The surface covered by the starting nanobody lay on a DUF3892 domain-containing protein. It centered on a loop bearing adjacent tyrosine and phenylalanine rings, with a nearby strand and a second, proline-containing loop completing the site.

Target sequence: MMSYQITHIRLSSPATSSEHITHVRLSTGQEQTVADVVKSIDSKCEYFYTTYFESRVTVESVHPVGRPAYIRTKGNSLTRDNLLSLPRF

Starting nanobody sequence: QVQLVESGGGLVQAGGSLRLSCAASGSISDIFAMGWYRQAPGKERELVAAILVANGNTYYADSVKGRFTISRDNAKNTVYLQMNSLKPEDTAVYYCAAKDLITLKIYWGQGTQVTVSS

Folding the sequences together gives this model.
């Protein structure tokens, strides 16, 4: 199983929810679109990030009806998301 | 390599205040979180307060909410813990901590003693 660390996020403007994340940057320096991340998660790759002093927080894909798929913190049903605490690029 | 230097600890009467400081130096460009842990005799080290470098968002342990305030001076790479309404149960060694975004490594300061007398 491949695990990827997200270190930075890019959001569409103007945006304050995880639904507006468009790109991620990984700890390797690789950049991926949110669509690529969703596809990888759906294929059983793990994505995670860190916030404050937690070592791993798991990222999940979400497939809303009639809207594009997006990513969020696993188990978070709210639009406000600790994933948004990551630095931007 | 990140170095953290704490200051501001001491002895204070219950109900009093202290302000802790922690200056970060070295390879700090990837530090994304700074904060304070404490360890009382016979207890596990616990996270007290934390602040995110990028956006200033804060976290507080329930036992200190409303009494302690964490803040950061970005220009000086220094984090502060303002401790008000101190109680004897706040007595502990307080450690500054910083976390590297990429390596996930946590750097620790040397600790500063805070003693709250009744």
């Amino acid at each position: 199983m491949m695990s990827y660390q997200i270190t930075h996020i890019r959001l569409s403007s103007p945006a304050t929810s995880s639904e507006h994340i468009t790109h991620v940057r990984l700890s390797t320096g690789q950049e991926q679109t949110v669509a690529d991340v969703v596809k990888s998660i759906d294929s059983k790759c793990e994505y995670f990030y860190t916030t404050y002093f937690e070592s791993r927080v798991t990222v999940e894909s979400v497939h809303p009806v009639g809207r594009p798929a997006y990513i969020r913190t696993k188990g978070n049903s709210l639009t406000r998301d600790n994933l948004l605490s990551l630095p931007r690029f | 390599q990140v170095q953290l230097v704490e200051s501001g600890g001491g002895l204070v009467q219950a109900g009093g205040s202290l302000r802790l400081s922690c200056a970060a130096s070295g390879s700090i460009s990837d530090i994304f979180a700074m904060g304070w842990y404490r360890q009382a005799p016979g207890k596990e080290r616990e996270l007290v307060a934390a602040i995110l470098v990028a956006n200033g968002n804060t976290y507080y342990a329930d036992s200190v909410k409303g009494r302690f305030t964490i803040s950061r001076d970005n220009a000086k790479n220094t984090v502060y813990l303002q401790m008000n309404s101190l109680k004897p149960e706040d007595t502990a060694v307080y450690y500054c901590a910083a976390k590297d975004l990429i390596t996930l490594k946590i750097y620790w300061g040397q600790g500063t003693q805070v003693t709250v007398s009744s």

Residues are numbered sequentially along each chain, without antibody-specific numbering. All structures were computed, and every binding outcome is a prediction drawn from a modeled interface rather than a measurement. Each mutant was made from the baseline, the best nanobody up to that point, and replaced it only if predicted to bind better. All mutations were in the nanobody, and target residues are identified as such.

## Mutant 1: Leu52→Ala

Leu52, in CDR2, packed against target Tyr52 and Ser85. The model indicated that Leu52→Ala likely disfavored complex formation. No reliable binding orientation emerged. A methyl group was probably too short to fill the space that leucine had occupied between the two target loops.

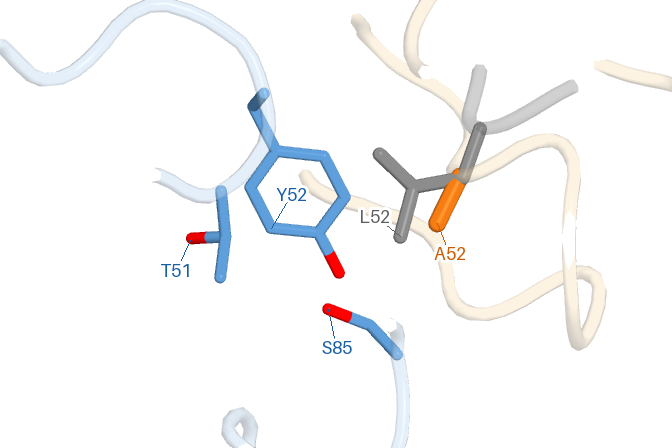
Leu52→Ala beside target Thr51, Tyr52 and Ser85, with the old side chain in gray, the new one in orange and target residues in blue. The close-ups each come from a single predicted structure, whose polar contacts are dashed; some don't hold up in repeat predictions, and the text doesn't count them.

## Mutant 2: Ile51→Thr

Ile51, also in CDR2, only grazed target Tyr52. Against the target, Ile51→Thr was predicted to perform worse than the baseline, and its placement was uncertain. So faint a contact hardly explained the loss. Isoleucine may instead have supported CDR2 from within the nanobody.

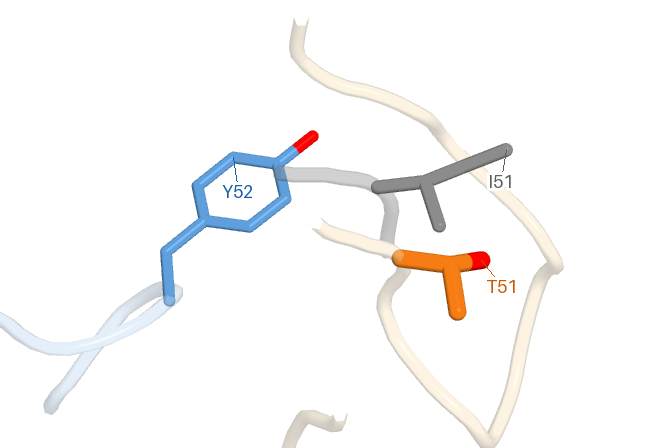
Ile51→Thr near target Tyr52.

## Mutant 3: Ile51→Tyr/Ala54→Gly

This mutant paired a larger residue at position 51, near target Tyr52, with removal of the CDR2 methyl group that rested on target Pro87. Built from the baseline, it was predicted to be much the weaker binder. The complex could not be modeled with confidence. Tyrosine may have crowded the base of the loop, or glycine may have loosened its tip.

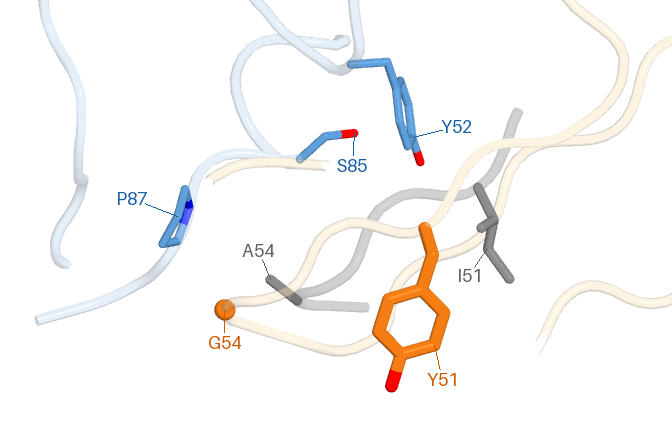
Ile51→Tyr/Ala54→Gly with target Tyr52, Ser85 and Pro87.

## Mutant 4: Phe32→Leu/Gly35→Val/Leu101→Ile

In CDR1, Phe32 lay against target Thr50 and Thr51, and Gly35 brushed target Phe53. Leu101, in CDR3, packed on target Thr7 and Pro87 while its backbone hydrogen-bonded to target Gln5. Swapped into the baseline, the mutations severely impaired predicted binding and left no dependable pose. Valine may have intruded on the space for target Phe53, although its effect was not isolated.

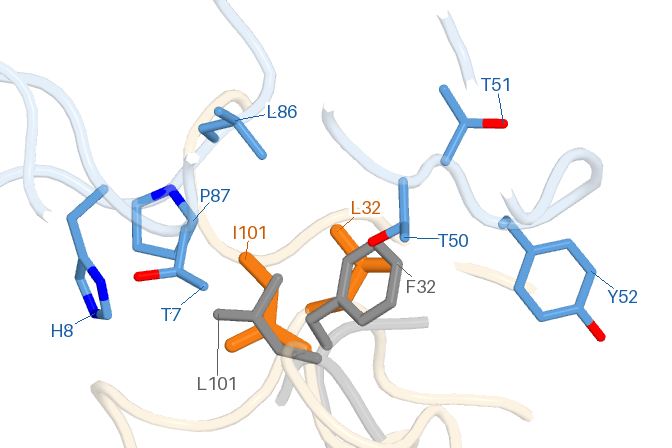
Phe32→Leu and Leu101→Ile with target Thr7, Thr50, Thr51 and Pro87.

## Mutant 5: Thr58→Val

Thr58, in CDR2, hydrogen-bonded to target Tyr52 through its backbone. In the model, Thr58→Val left complex formation essentially unaffected, so threonine was kept. Valine made the same bond. Because the interaction belonged to the main chain, a similarly shaped residue could apparently maintain it without a hydroxyl group.

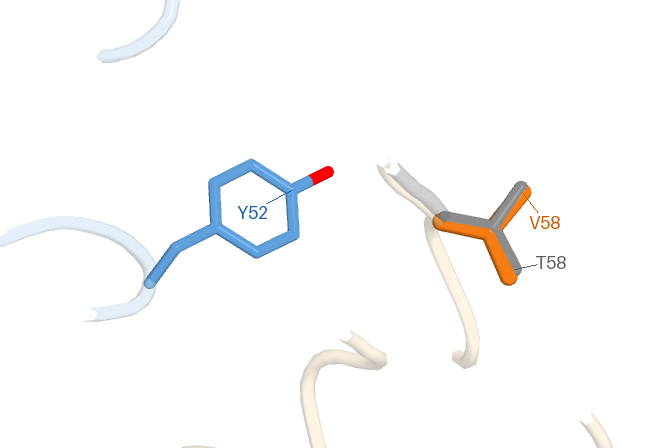
Thr58→Val beside target Tyr52.

## Mutant 6: Ala33→Pro/Ala50→Leu

Ala33 of CDR1 contacted target Tyr52, and Ala50 of CDR2 contacted both target Tyr52 and Phe53. The mutant performed far worse than the baseline in the prediction, with no well-defined complex. Small residues here probably left room for the target's rings. Leucine could have filled that room, while proline could have distorted the backbone.

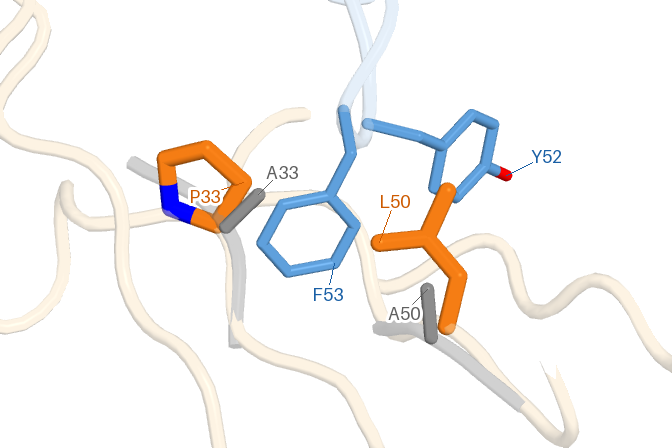
Ala33→Pro/Ala50→Leu laid onto the earlier design's pose, with target Tyr52 and Phe53.

## Mutant 7: Phe32→Leu/Ile102→Phe

Phe32 covered target Thr50 and Thr51, and Ile102 of CDR3 packed on target Thr7. Compared with the baseline, this mutant was the weaker predicted binder. Its orientation remained unresolved. Both replacements were hydrophobic, so a mismatch of shape was plausible at either position.

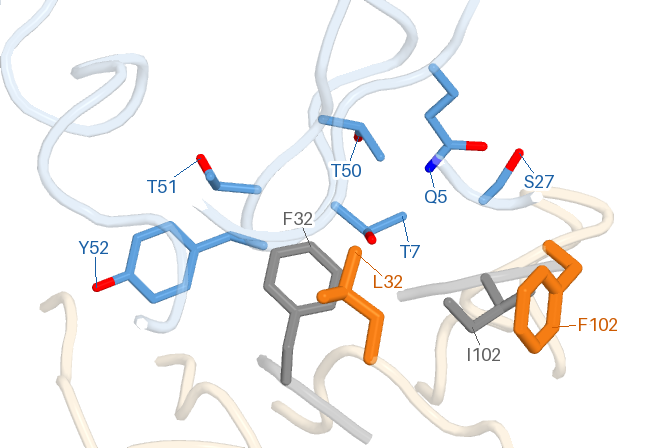
Phe32→Leu/Ile102→Phe with target Thr7, Thr50 and Thr51.

## Mutant 8: Tyr59→Asp/Ile106→Gly

Tyr59 of CDR2 rested against target Tyr52, and Ile106 of CDR3 against target Phe53. Introducing the two mutations sharply reduced predicted binding, and no convincing pose was found. Short, charged aspartate and side-chain-free glycine presumably withdrew nonpolar cover from both rings at once.

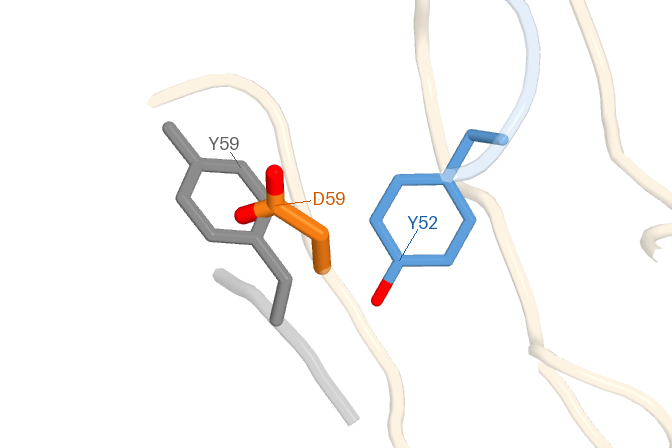
Tyr59→Asp beside target Tyr52.

## Mutant 9: Ile51→Val/Leu52→Pro/Ala98→Ser

Leu52 bridged target Tyr52 and Ser85, whereas Ile51 and the CDR3 residue Ala98 made only glancing contact with target Tyr52 and Phe53, respectively. The combination was expected to strongly disfavor complex formation. The nanobody had no trustworthy placement. Proline was a plausible cause, since it shortens the side chain and constrains the backbone, but the other mutations may have contributed.

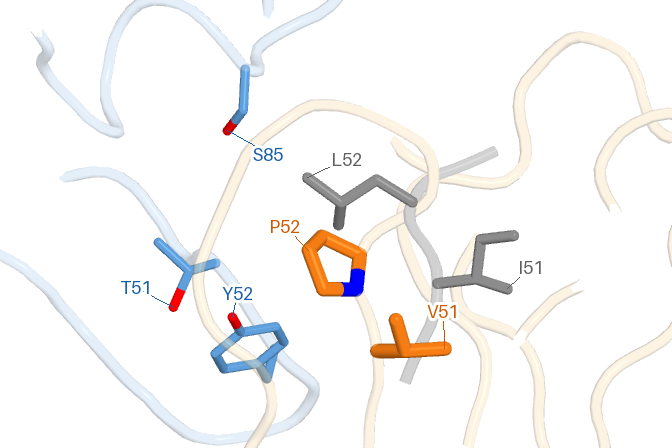
Ile51→Val and Leu52→Pro with target Thr51, Tyr52 and Ser85.

## Mutant 10: Ala33→Ile/Ala97→Leu/Ala98→Leu

Ala33 packed on target Tyr52, while in CDR3 Ala97 packed on target Phe53 and Ala98 skimmed it. Against the target, the mutant was computed to fare much worse than the baseline. Modeling did not settle on a complex. The added bulk probably obstructed the recess that received the two rings.

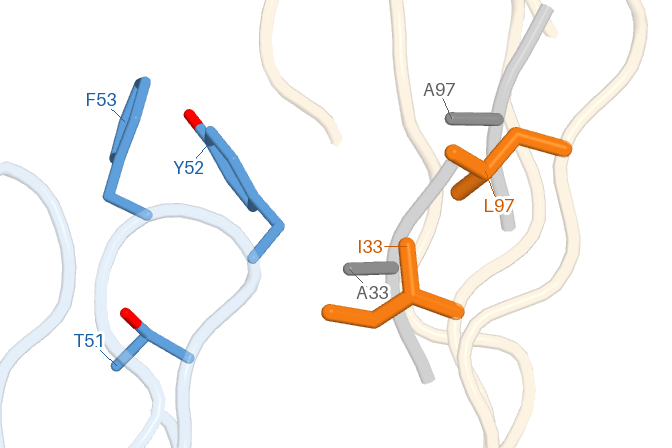
Ala33→Ile and Ala97→Leu with target Thr51, Tyr52 and Phe53.

## Mutant 11: Asn57→Asp/Tyr59→Trp

In CDR2, Asn57 lightly touched target Tyr52, and Tyr59 packed against it. This mutant was predicted to be the stronger binder and became the baseline. Trp59 preserved the packing, and Asp57 made slight contact with target Tyr52, Arg80 and Ser85. A negative charge near the arginine or a broader ring against the tyrosine could have helped, but the two were not tested separately.

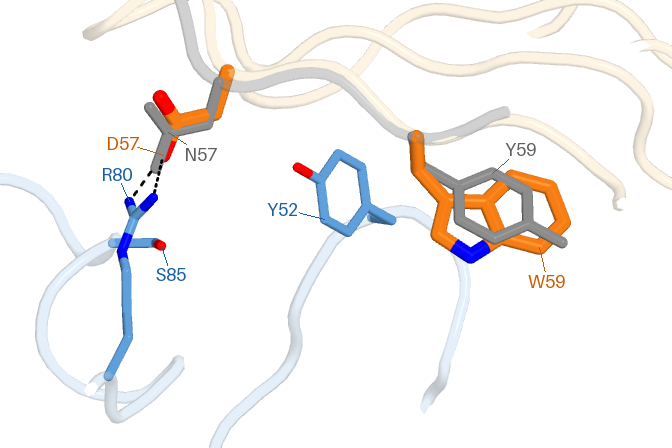
Asn57→Asp/Tyr59→Trp with target Tyr52, Arg80 and Ser85.

## Mutant 12: Phe32→His/Ala98→Tyr/Leu101→Ser

Phe32 contacted target Thr50 and Thr51, Ala98 lay at the edge of target Phe53, and Leu101 engaged target Gln5, Thr7 and Pro87. Placed in the new baseline, these mutations greatly impaired predicted binding. No pose was credible enough to identify the cause. Crowding by the new tyrosine and loss of leucine's packing were both possible.

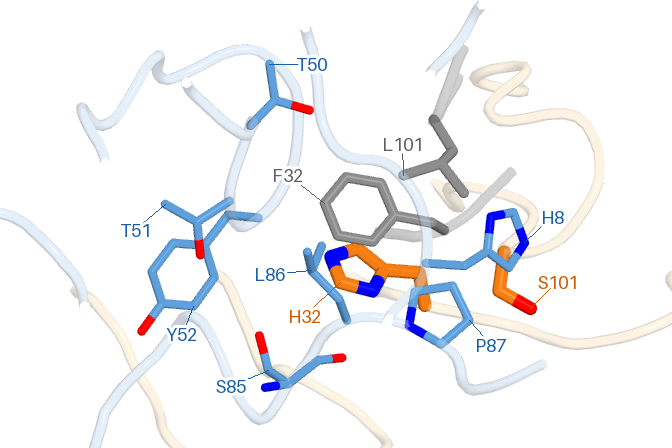
Phe32→His and Leu101→Ser with target Thr50, Thr51 and Pro87.

## Mutant 13: Asn55→Phe/Trp59→Lys/Lys105→Glu

Asn55 of CDR2 just reached target Ser85, Trp59 lay on target Tyr52, and Lys105 of CDR3 had no persistent target contact. The prediction was that these mutations favored complex formation, and all were carried forward.

Phe55 packed on target Ser85 and Arg88, Lys59 still packed on target Tyr52, and Glu105 made no lasting contact. Elsewhere, Ala54 packed on target Pro87 and Asp57 gained a hydrogen bond to target Ser85, while Ala33 lost a contact with target Phe53. Aromatic rings pack well against arginine, so Phe55 may have usefully extended the interface, though no mutant isolated it. Lysine's long aliphatic stem apparently sufficed at position 59.

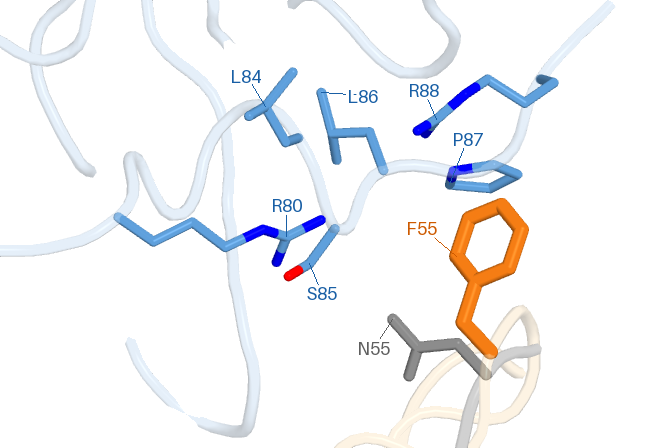
Asn55→Phe with target Ser85, Pro87 and Arg88.

## Mutant 14: Phe32→Leu/Ile102→Gly

In this baseline, Phe32 packed on target Thr50 and Thr51, and Ile102 on target Thr7 and Ser27. The mutant's modeled performance fell below that of the baseline. Leu32 kept both threonine contacts, but Gly102 only grazed target Gln5. Lys59 gained a salt bridge to target Glu54, while Thr58 lost its backbone bond to target Tyr52. The missing isoleucine packing was a likely cost, although Leu32 could not be excluded.

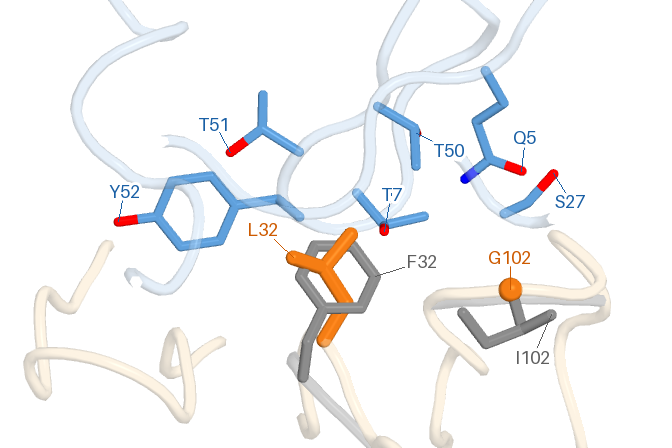
Phe32→Leu/Ile102→Gly with target Gln5, Thr7, Ser27, Thr50 and Thr51.

## Mutant 15: Phe32→His

Here the ring lying across target Thr50 and Thr51 was changed alone. The mutant was predicted to be a much stronger binder and became the baseline.

His32 packed only on target Thr50. In CDR3, Lys99 gave up hydrogen bonds to target Thr50 and the backbone of target Glu54, and instead packed against and hydrogen-bonded to target Ser55. A smaller, more polar ring may have suited the hydroxyl-bearing threonine surface, but the contacts did not fully explain so large a gain. The result suggested that the loss in mutant 12 had come from the accompanying mutations, although the baseline had since changed.

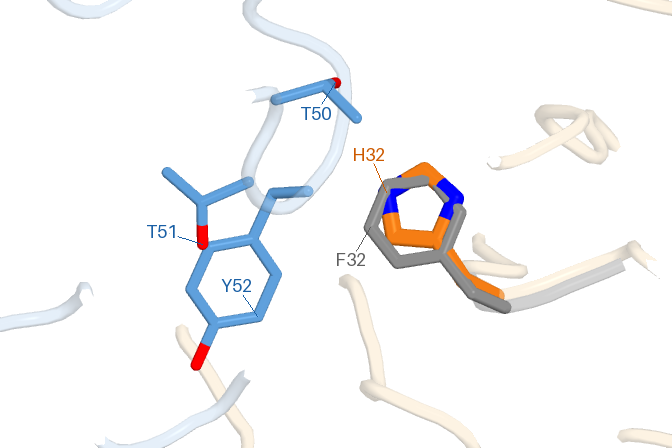
Phe32→His with target Thr50, Thr51 and Tyr52.

## Mutant 16: Leu52→Tyr/Lys59→Tyr/Leu101→Phe

Leu52 and Lys59 both packed on target Tyr52, and Leu101 met target Gln5, Thr7 and Pro87. Substituting aromatic residues at these positions markedly weakened predicted binding and left the pose in doubt. The starting nanobody had accommodated tyrosine at position 59, so crowding at position 52 or 101 seemed more likely.

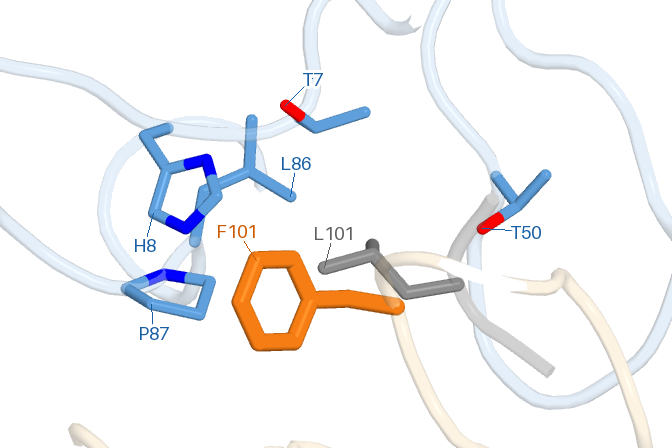
Leu101→Phe with target Thr7, His8, Thr50 and Pro87.

## Mutant 17: Gly35→Tyr/Ile51→Leu/Thr58→Ala

Gly35 and Ile51 lay at the margins of target Phe53 and Tyr52, respectively, and the backbone of Thr58 bonded to target Tyr52. According to the model, the mutations strongly disfavored complex formation. No reliable arrangement was obtained. As with valine earlier, a side chain at position 35 may have displaced target Phe53, though changes at position 51 had also accompanied losses.

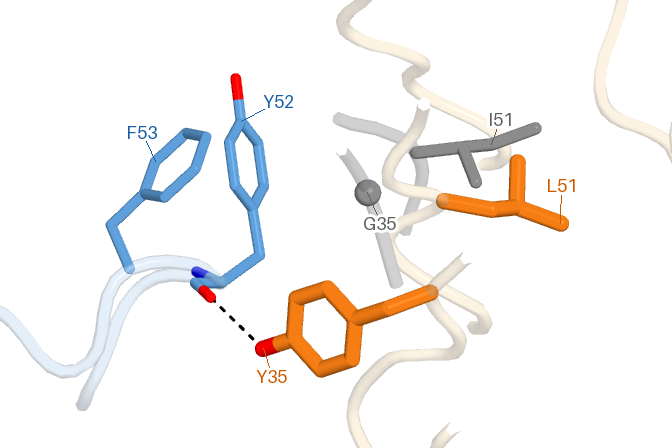
Gly35→Tyr and Ile51→Leu with target Tyr52 and Phe53.

## Mutant 18: Ala33→Asp/Leu101→Ile/Ile102→Tyr

Ala33 touched target Tyr52, Leu101 held target Gln5, Thr7 and Pro87, and Ile102 packed on target Thr7. The mutant was predicted to perform far worse than the baseline.

Asp33 packed on target Tyr52 and Phe53 and hydrogen-bonded to their backbone, while His32 gained packing on target Thr51 and hydrogen bonds to target Ser85. However, Ile101 retained only target Pro87, and Tyr102 merely brushed target His8. Phe55 left target Arg88, and Asp57 and Thr58 lost their bonds to target Ser85 and Tyr52. The new hydrogen bonds apparently could not offset a weakened hold by both CDR2 and CDR3.

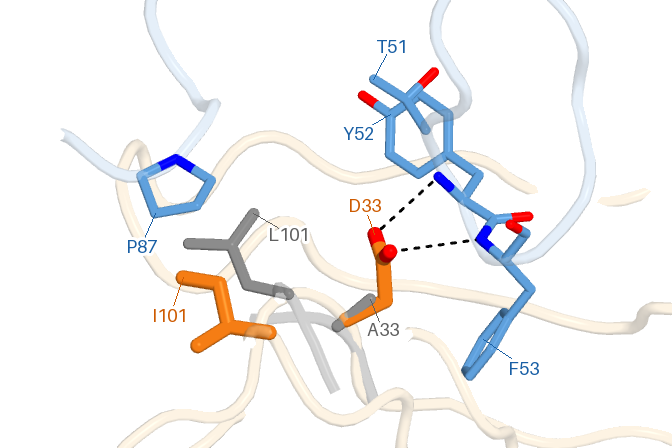
Ala33→Asp and Leu101→Ile with target Tyr52, Phe53 and Pro87, shown with the old binder laid onto the new pose.

## Mutant 19: Leu52→Tyr/Thr58→Val

Both original residues engaged target Tyr52, Leu52 through packing and Thr58 through its backbone. Relative to the baseline, the mutant was by far the weaker predicted binder and lacked a well-supported pose. Thr58→Val had been neutral in the starting nanobody, which pointed to the new tyrosine. Together with the alanine and proline mutants, this suggested that position 52 needed leucine's particular size and shape.

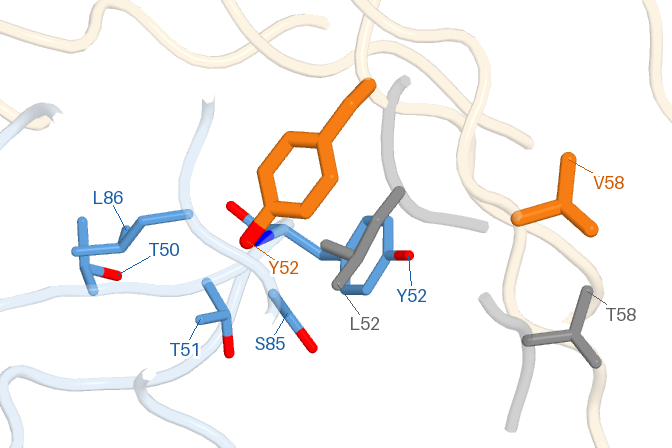
Leu52→Tyr/Thr58→Val with target Thr51, Tyr52 and Ser85.

## The final nanobody

Mutant 15 was the best design overall. It differed from the start by Phe32→His/Asn55→Phe/Asn57→Asp/Tyr59→Lys/Lys105→Glu and was predicted to bind far better. Its confidently modeled interface included a salt bridge between Asp57 and target Arg80.

Final nanobody sequence: QVQLVESGGGLVQAGGSLRLSCAASGSISDIHAMGWYRQAPGKERELVAAILVAFGDTKYADSVKGRFTISRDNAKNTVYLQMNSLKPEDTAVYYCAAKDLITLEIYWGQGTQVTVSS

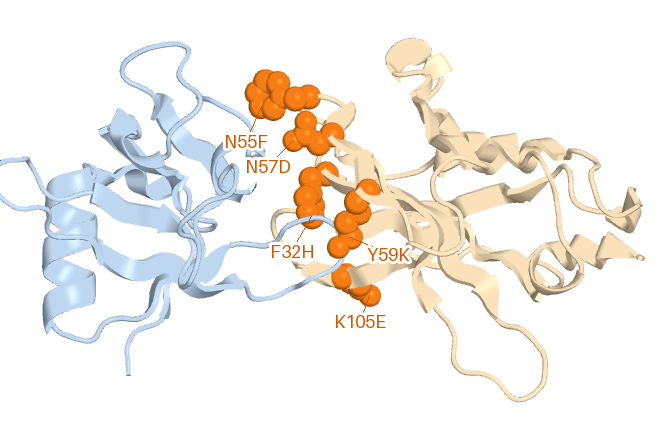
The final complex, with the target in pale blue, the nanobody in pale orange and side chains that differ from the start as orange spheres.

## What the target asked of a binder

The predictions favored a close-fitting recess for target Tyr52 and Phe53. On the nanobody, small residues at positions 33, 35, 50, 97 and 98 left room for the rings, while Leu52, Ile106, the stems of Lys59 and Lys99, and framework Tyr37 and Leu47 packed around them. Ile51 was best retained, and position 58 accepted threonine or valine for its backbone hydrogen bond. Leu101 and Ile102 supplied aliphatic packing against target Thr7, with Leu101 also reaching target Pro87.

At the rim, the predictions favored histidine at position 32 beside target Thr50, the only gain traced to a single mutation. They also supported, as parts of combinations, an aromatic residue at position 55 against target Arg88 and an acidic residue at position 57 near target Arg80 and Ser85.

The changes to avoid, inferred largely from combined mutations, were added bulk in the recess, proline at position 33 or 52, shrinking or enlarging Leu52, and loss of the aliphatic packing supplied by CDR3.